Mutating a Minibinder Against Serine Protease spb1

The target was serine protease spb1 from Bdellovibrio.

Target sequence: MKVLLLLISIGAFLGCARPDYISAQEWQRLNGNPLPANTCTGEFKALGICARLQWTKTPNSTEAQEFLLELQGDTSLFDDISIILWMPSMGHGSAPVKIEKLSATQYRITNVYFIMPGDWDVRMSLKKSGQTLDQLFIPLMVP

Starting binder sequence: DFERFLRYMAAYARNVEKLVAQLRRNRDDPERRAEDREMLREALDEFNDMYDDMRRDAARNPRLARLFRREIRALERRHRRFRRIPLQ

Modelled complex:
């Protein structure tokens, strides 16, 4: 009896503070409008996978941000994603982002910090067994 | 351009400090701690690469090194602190 109640209580307690484990559907509901059909931010051309980045606020250089990455296509073709924020004028990237898989087609990307105004790339790679299969660079002007 | 690079490094160092704070906040969650530690290790490696570039540029351009002495010294202090961060 007590052990079962403890297990239930632990689960309930953790559930109250868990936006990180919400479904992609719930994420979209909390953060605004549904994605319109055919609205690719860019395409992974080798694999034919459409990517859309949905930002929680307009990209800026003053605070860490986050975006939802939505993929349309055969996501079984890869087993890992890497994402870096690259500033071409500096030849260096920002500190690592955090990548949380929400489903086969959706990822939450946090710790997204464009540390200086200017031209940036969100550089994404789809990988299988440690090998890069495809890349997509999304250019952004960050104020 | 040397001034802009120094500003980039200073902004990067502040981001490193945020990652350190994040690691401390998550120290009681083994999975988050391991992830945060790896993120911090990668950030420190990149900062150290930039720091080496700065040292070489300053050595090659003594006039620029004197002009931006305060900024360079601030980055040197941060570099010394960062070297002491326990990653184990």
């Amino acid at each position: 009896m007590k052990v079962l109640l403890l297990l239930i209580s632990i689960g309930a307690f953790l559930g109250c503070a868990r936006p990180d484990y919400i479904s992609a559907q719930e994420w979209q509901r909390l953060n605004g409008n549904p994605l319109p059909a055919n609205t690719c931010t860019g395409e992974f051309k080798a694999l034919g996978i459409c990517a859309r980045l949905q930002w929680t606020k307009t990209p800026n250089s003053t605070e860490a941000q986050e975006f939802l990455l939505e993929l349309q296509g055969d996501t079984s073709l890869f087993d890992d994603i890497s994402i870096i924020l690259w500033m071409p004028s500096m030849g260096h990237g920002s500190a690592p982002v955090k990548i949380e898989k929400l489903s086969a087609t959706q990822y939450r990307i946090t710790n997204v910090y464009f540390i200086m105004p200017g031209d940036w790339d969100v550089r994404m790679s789809l990988k299988k067994s440690g090998q890069t299969l495809d890349q997509l660079f999304i250019p952004l002007m960050v104020p | 351009d040397f001034e802009r690079f120094l500003r980039y490094m200073a902004a990067y160092a502040r981001n490193v400090e945020k990652l350190v704070a994040q690691l401390r906040r998550n120290r009681d969650d083994p999975e988050r701690r391991a992830e945060d530690r790896e993120m911090l290790r990668e950030a420190l490696d990149e900062f150290n690469d930039m720091y080496d570039d700065m040292r070489r540029d300053a050595a090659r351009n003594p006039r620029l090194a004197r002009l931006f002495r305060r900024e360079i010294r601030a980055l040197e202090r941060r570099h010394r602190r960062f070297r002491r961060i326990p990653l184990q």

All structures and binding outcomes here were computed, not measured.

With methionine in place of Ala11 and aspartate in place of Glu42, the binder was predicted to bind far less tightly than its parent, the starting design. Ala11 had rested against target Ile115, and Glu42 against target Pro96. The variant could not be placed reliably on the target, so crowding by methionine is only a possible explanation.

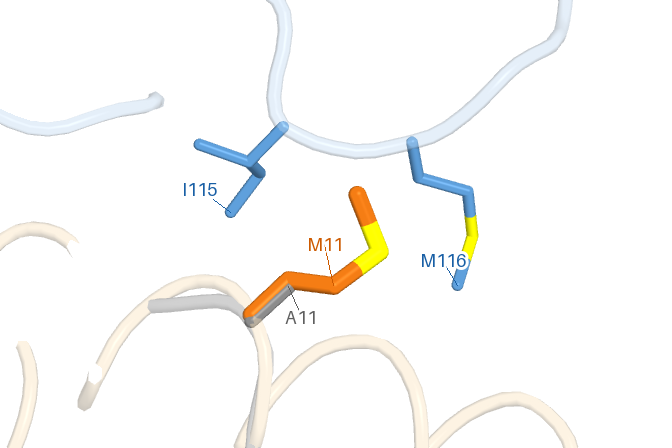
Methionine in place of Ala11, overlaid on the parent's pose near Ile115 and Met116, with the old side chain gray, the new one orange and target residues blue. Only one of the repeated predictions is pictured each time, with dashes for its possible hydrogen bonds; the discussion ignores those that don't recur across predictions.

Next to the parent, the variant with serine in place of Glu35 and phenylalanine in place of Met50 bound far worse in prediction. No dependable complex emerged. Serine could not reproduce the salt bridge to target Lys98, and a rigid ring may have fitted target His92 less well than flexible methionine.

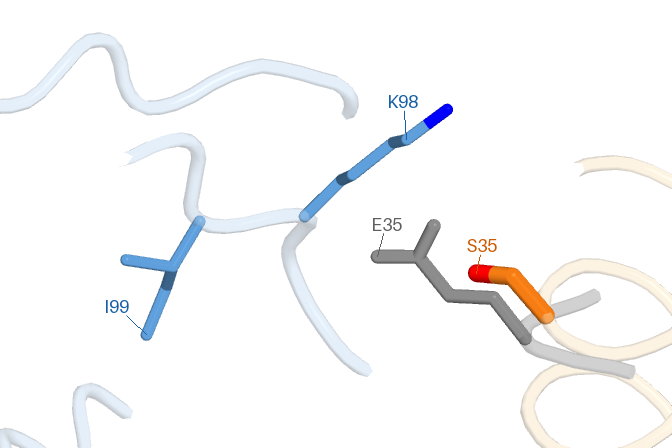
Serine in place of Glu35, with target Lys98 and Ile99.

Leucine in place of Tyr12, valine in place of Arg32 and isoleucine in place of Met39 together severely compromised predicted affinity. Leucine kept target Ile115 but lost Ser94 and Ala95, while isoleucine lost target Asn111. Removing a positive charge near target Lys98, which now paired with binder Asp36, apparently could not compensate.

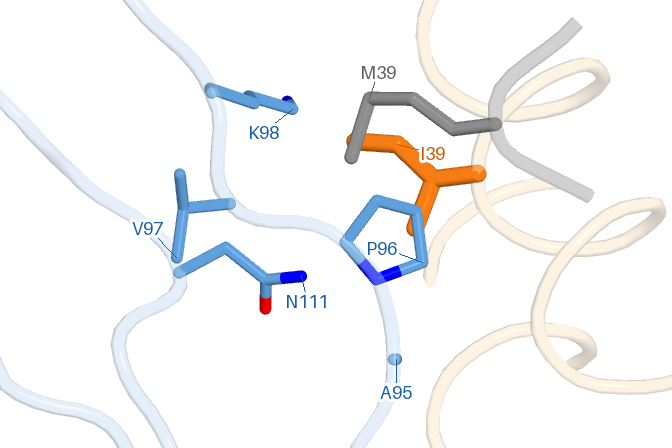
Isoleucine in place of Met39, with target Pro96, Lys98 and Asn111.

With aspartate in place of Glu35 and phenylalanine in place of Glu46, the modelled binder held the target much less tightly. Its position was uncertain. Aspartate kept the charge that had paired with target Lys98 but had less reach, and phenylalanine could not replace the hydrogen bond to target His92.

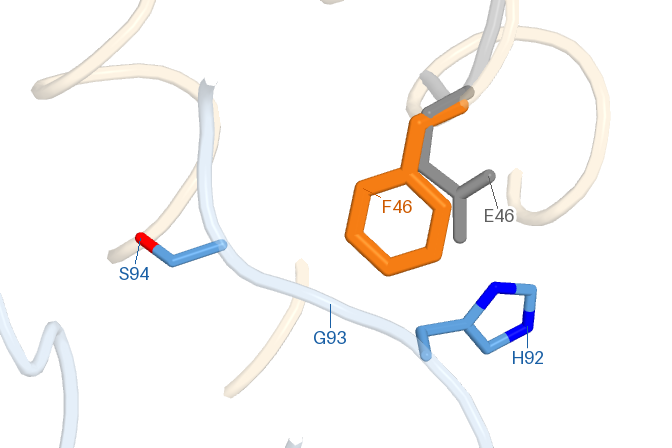
Phenylalanine in place of Glu46, overlaid on the parent's pose near target His92.

The variant with phenylalanine in place of Tyr8 and asparagine in place of Leu19 was predicted to bind better, and became the parent. The ring on the first helix gave up its hydrogen bond to the backbone of target Gly93, kept Met87, Met90, Ile115, Met116 and Trp120, and added His92. This largely nonpolar patch evidently did not need the hydroxyl. Asn19, like leucine, only grazed target Ala95 and Asn111, and binder Asp36 took over the Lys98 salt bridge from Glu35.

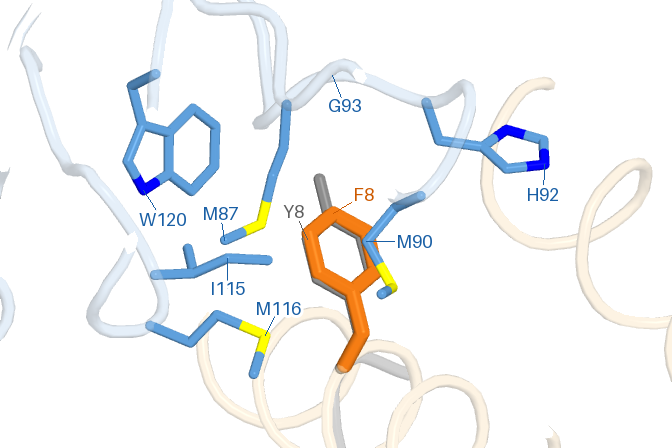
Phenylalanine in place of Tyr8, among target Met87, Met90, His92, Ile115, Met116 and Trp120.

Arginine in place of Phe8 and isoleucine in place of Glu46 sharply reduced computed affinity, leaving no trustworthy pose. A charge would probably be costly among the target's methionines, and isoleucine could not hydrogen-bond to target His92.

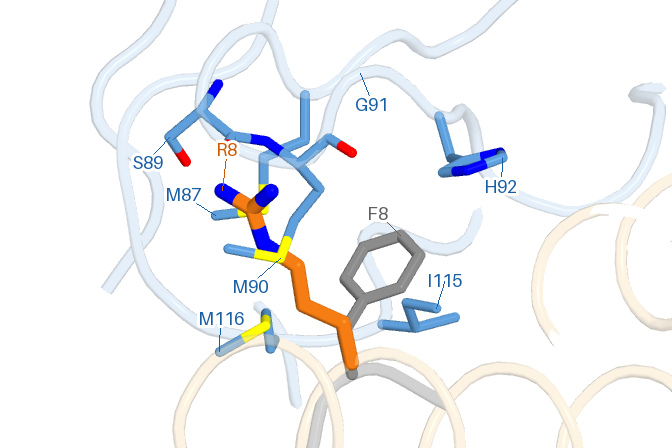
Arginine in place of Phe8, overlaid on the parent's pose near target Met87, Met90 and Met116.

With aspartate in place of Asn15 and isoleucine in place of Met50, predicted binding was far weaker. The old residues had lain against target Tyr113 and His92, respectively. The new arrangement was unresolved, though a charge beside the tyrosine ring or a branched side chain at the histidine may have fitted poorly.

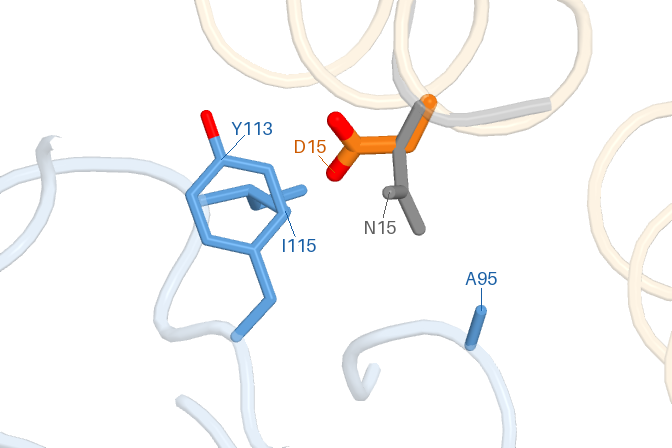
Aspartate in place of Asn15, overlaid on the parent's pose near target Ala95, Tyr113 and Ile115.

Against the parent, the variant with tryptophan in place of Phe5, valine in place of Tyr12 and aspartate in place of Met39 was expected to bind far worse. It found no convincing pose. The mutations disturbed packing at target His92, at Ser94, Ala95 and Ile115, and along Pro96, Val97, Lys98 and Asn111, so no single cause could be identified.

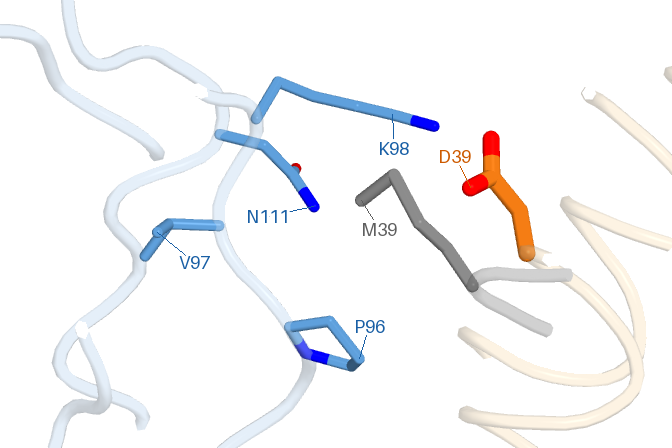
Aspartate in place of Met39, with target Pro96, Val97, Lys98 and Asn111.

Leucine in place of Phe8 and tryptophan in place of Gln22 greatly compromised predicted affinity, and the binder's placement became unreliable. Gln22 had only brushed target Lys98. Leucine, though hydrophobic, may have been too small to fill the ring's site.

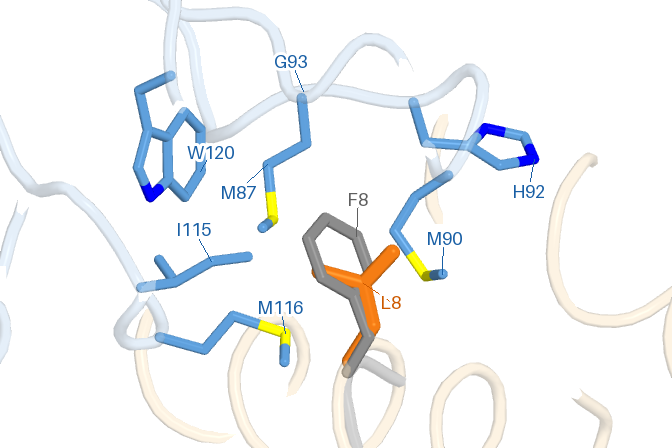
Leucine in place of Phe8, with target Met87, Met90, Ile115 and Trp120.

With glycine in place of Ala11 and isoleucine in place of Met39, the binder was predicted to bind more tightly, and both mutations were carried forward. Glycine scarcely met target Tyr113 and Ile115, and isoleucine retained only Pro96 and Lys98. Elsewhere, binder Asn15 gained a hydrogen bond to the backbone of target Ala95, Asn19 gained one to Asn111, and Lys18 met Tyr113. Binder Phe5 and Glu46 stopped packing against His92, and Arg4 lost a bond to the Pro117 backbone. Removing a methyl group may have let the first helix settle differently.

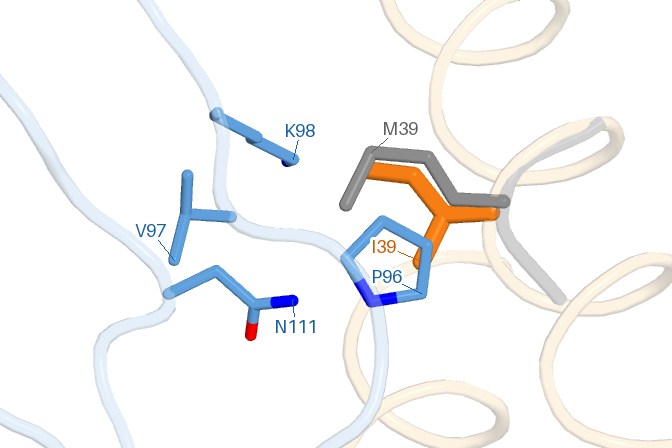
Isoleucine in place of Met39, with the old binder overlaid on the new pose near target Pro96 and Lys98.

The variant with phenylalanine in place of Gly11 and methionine in place of Lys18 bound worse than this parent in the model. Phenylalanine reached target Ile115 and Met116, while methionine kept Tyr113 and added Ala64. The added contacts did not explain the decline, although bulk at position 11 had accompanied a loss before.

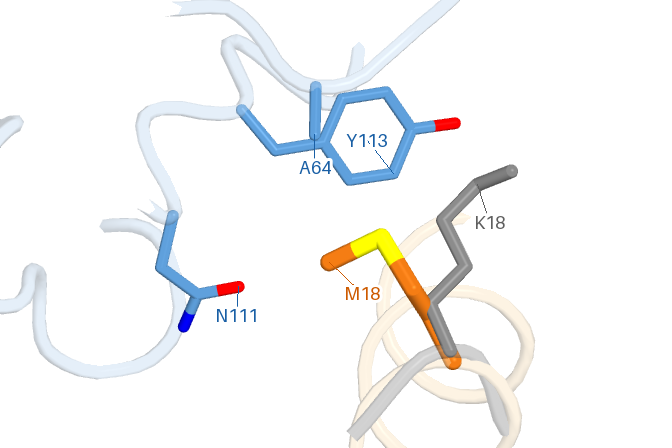
Methionine in place of Lys18, with target Ala64, Asn111 and Tyr113.

Proline in place of Asp29 and lysine in place of Ile39 markedly lowered predicted affinity. Position 29, in a binder loop, stayed clear of the target. Lys39 kept target Pro96 but left Lys98, perhaps repelled by its charge. Binder Glu35 also left Lys98, and Asn15 switched its hydrogen bond from target Ala95 to Ser94.

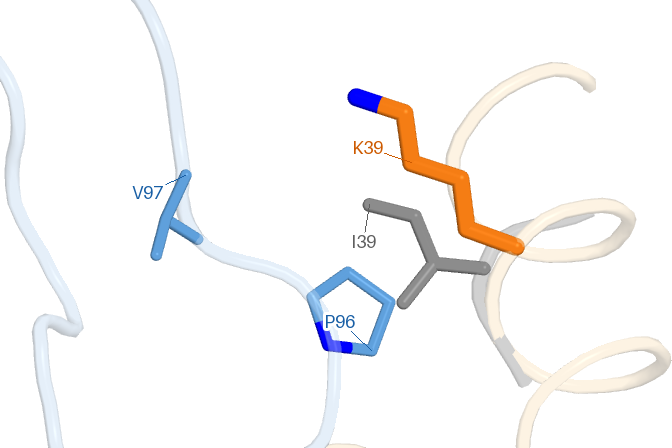
Lysine in place of Ile39, with the old binder overlaid on the new pose near target Pro96 and Val97.

With glutamine in place of Asn15, phenylalanine in place of Lys18 and arginine in place of Glu38, computed binding was tighter, and this variant became the parent. The longer Gln15 preserved the backbone hydrogen bond to target Ala95 and packed against that residue as well as Tyr113 and Ile115. Phe18 covered target Ala64 and Tyr113, plausibly favoring a ring against a ring. Position 38 made no lasting contact before or after.

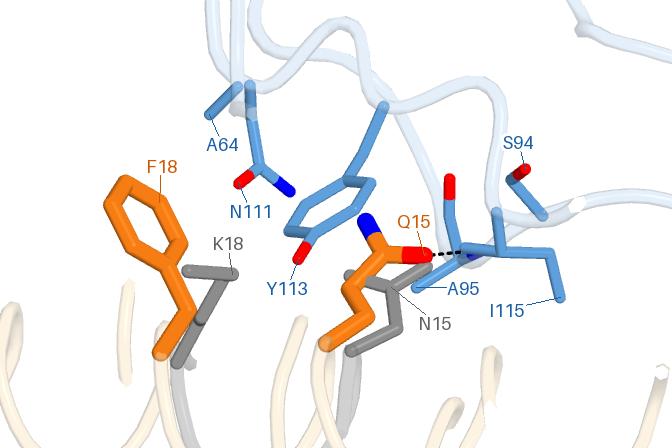
Glutamine in place of Asn15 and phenylalanine in place of Lys18, with target Ala64, Ala95, Tyr113 and Ile115.

Next to that parent, the variant with arginine in place of Phe18 and alanine in place of Val20 was predicted to bind worse. Arginine hydrogen-bonded to target Tyr113 and packed against it, but lost Ala64. Position 20 remained outside the interface, while binder Phe5 slipped from target Met90.

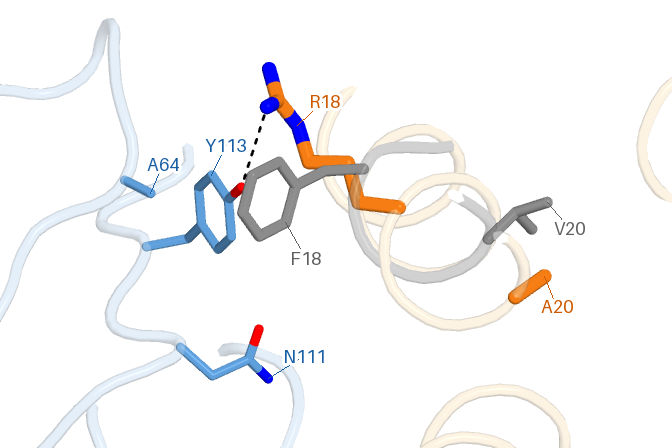
Arginine in place of Phe18, in the variant with alanine in place of Val20, near target Ala64 and Tyr113.

Asparagine in place of Tyr12 and leucine in place of Ile39 heavily compromised modelled affinity. Leucine preserved the contacts with target Pro96 and Lys98, and binder Glu46 regained packing against His92. Asparagine, like leucine earlier at position 12, held target Ile115 but lost Ser94 and Ala95, suggesting that the tyrosine's breadth mattered.

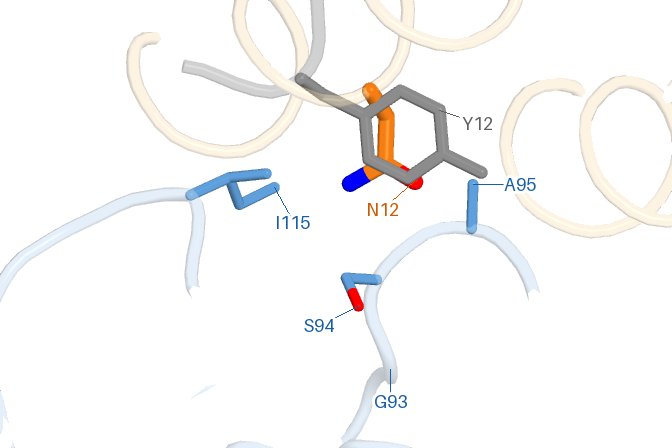
Asparagine in place of Tyr12, with target Ser94, Ala95 and Ile115.

With arginine in place of Phe18, alanine in place of Glu31 and aspartate in place of Asn48, the binder was expected to bind less tightly. Positions 31 and 48 lay off the interface throughout. Arginine again kept target Tyr113 and lost Ala64, binder Phe5 again left Met90, and Asn19 lost its bond to Asn111. The repeated decline pointed to the removal of Phe18.

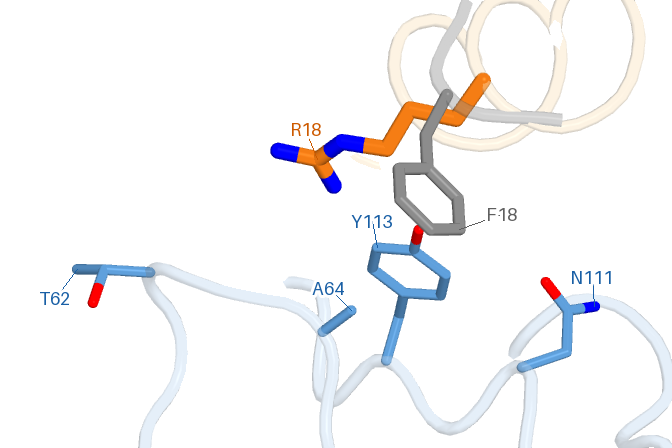
Arginine in place of Phe18, with target Thr62, Ala64, Asn111 and Tyr113.

The variant with tyrosine in place of Glu35 and tryptophan in place of Ile39 was predicted to bind far worse than the parent. Both old residues had packed against target Lys98, and Ile39 also against Pro96. No credible complex formed, possibly because the large rings crowded this stretch.

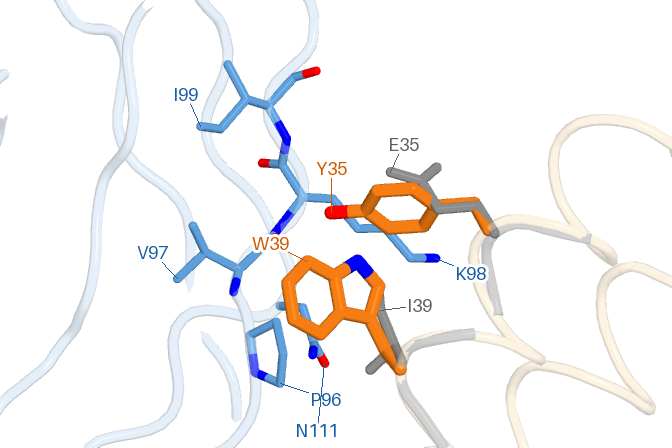
Tyrosine in place of Glu35 and tryptophan in place of Ile39, overlaid on the parent's pose near target Pro96 and Lys98.

The best design carried Phe8, Gly11, Gln15, Phe18, Asn19, Arg38 and Ile39. It had a confidently modelled interface and was predicted to bind far better than the starting design.

Final binder sequence: DFERFLRFMAGYARQVEFNVAQLRRNRDDPERRAEDRRILREALDEFNDMYDDMRRDAARNPRLARLFRREIRALERRHRRFRRIPLQ

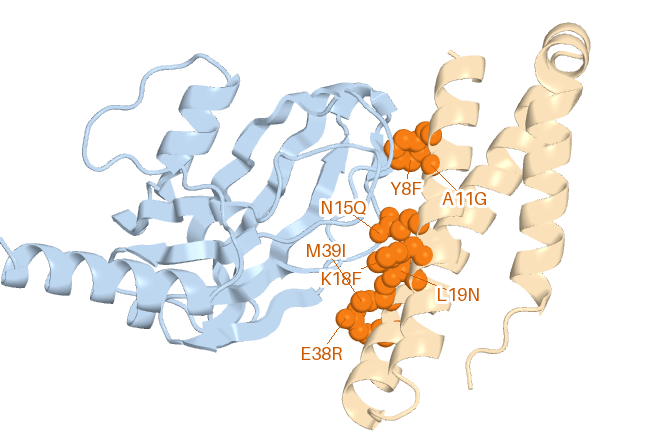
The final complex, with the target pale blue, the binder pale orange and the mutated side chains as orange spheres.

Although no mutation was tested alone, the predictions favored an aromatic face on the binder's first helix: Phe8 in the patch formed by target Met87, Met90, His92, Ile115, Met116 and Trp120, Tyr12 across Ser94, Ala95 and Ile115, and Phe18 against Ala64 and Tyr113. They favored minimal bulk at binder position 11 and neutral amides at 15 and 19, bonding to the target's Ala95 backbone and Asn111. Binder Arg4 retained its hydrogen bond to target Ser89.

On the second helix, the predictions favored a medium-sized hydrophobic residue at 39 against target Pro96 and Lys98, acidic residues at 35 and 36 near Lys98, and Glu46 and Met50 beside His92. They argued against losing the rings at binder positions 8, 12 and 18, enlarging position 11, placing charge at 8, 15 or 39, and crowding the surface around target Lys98.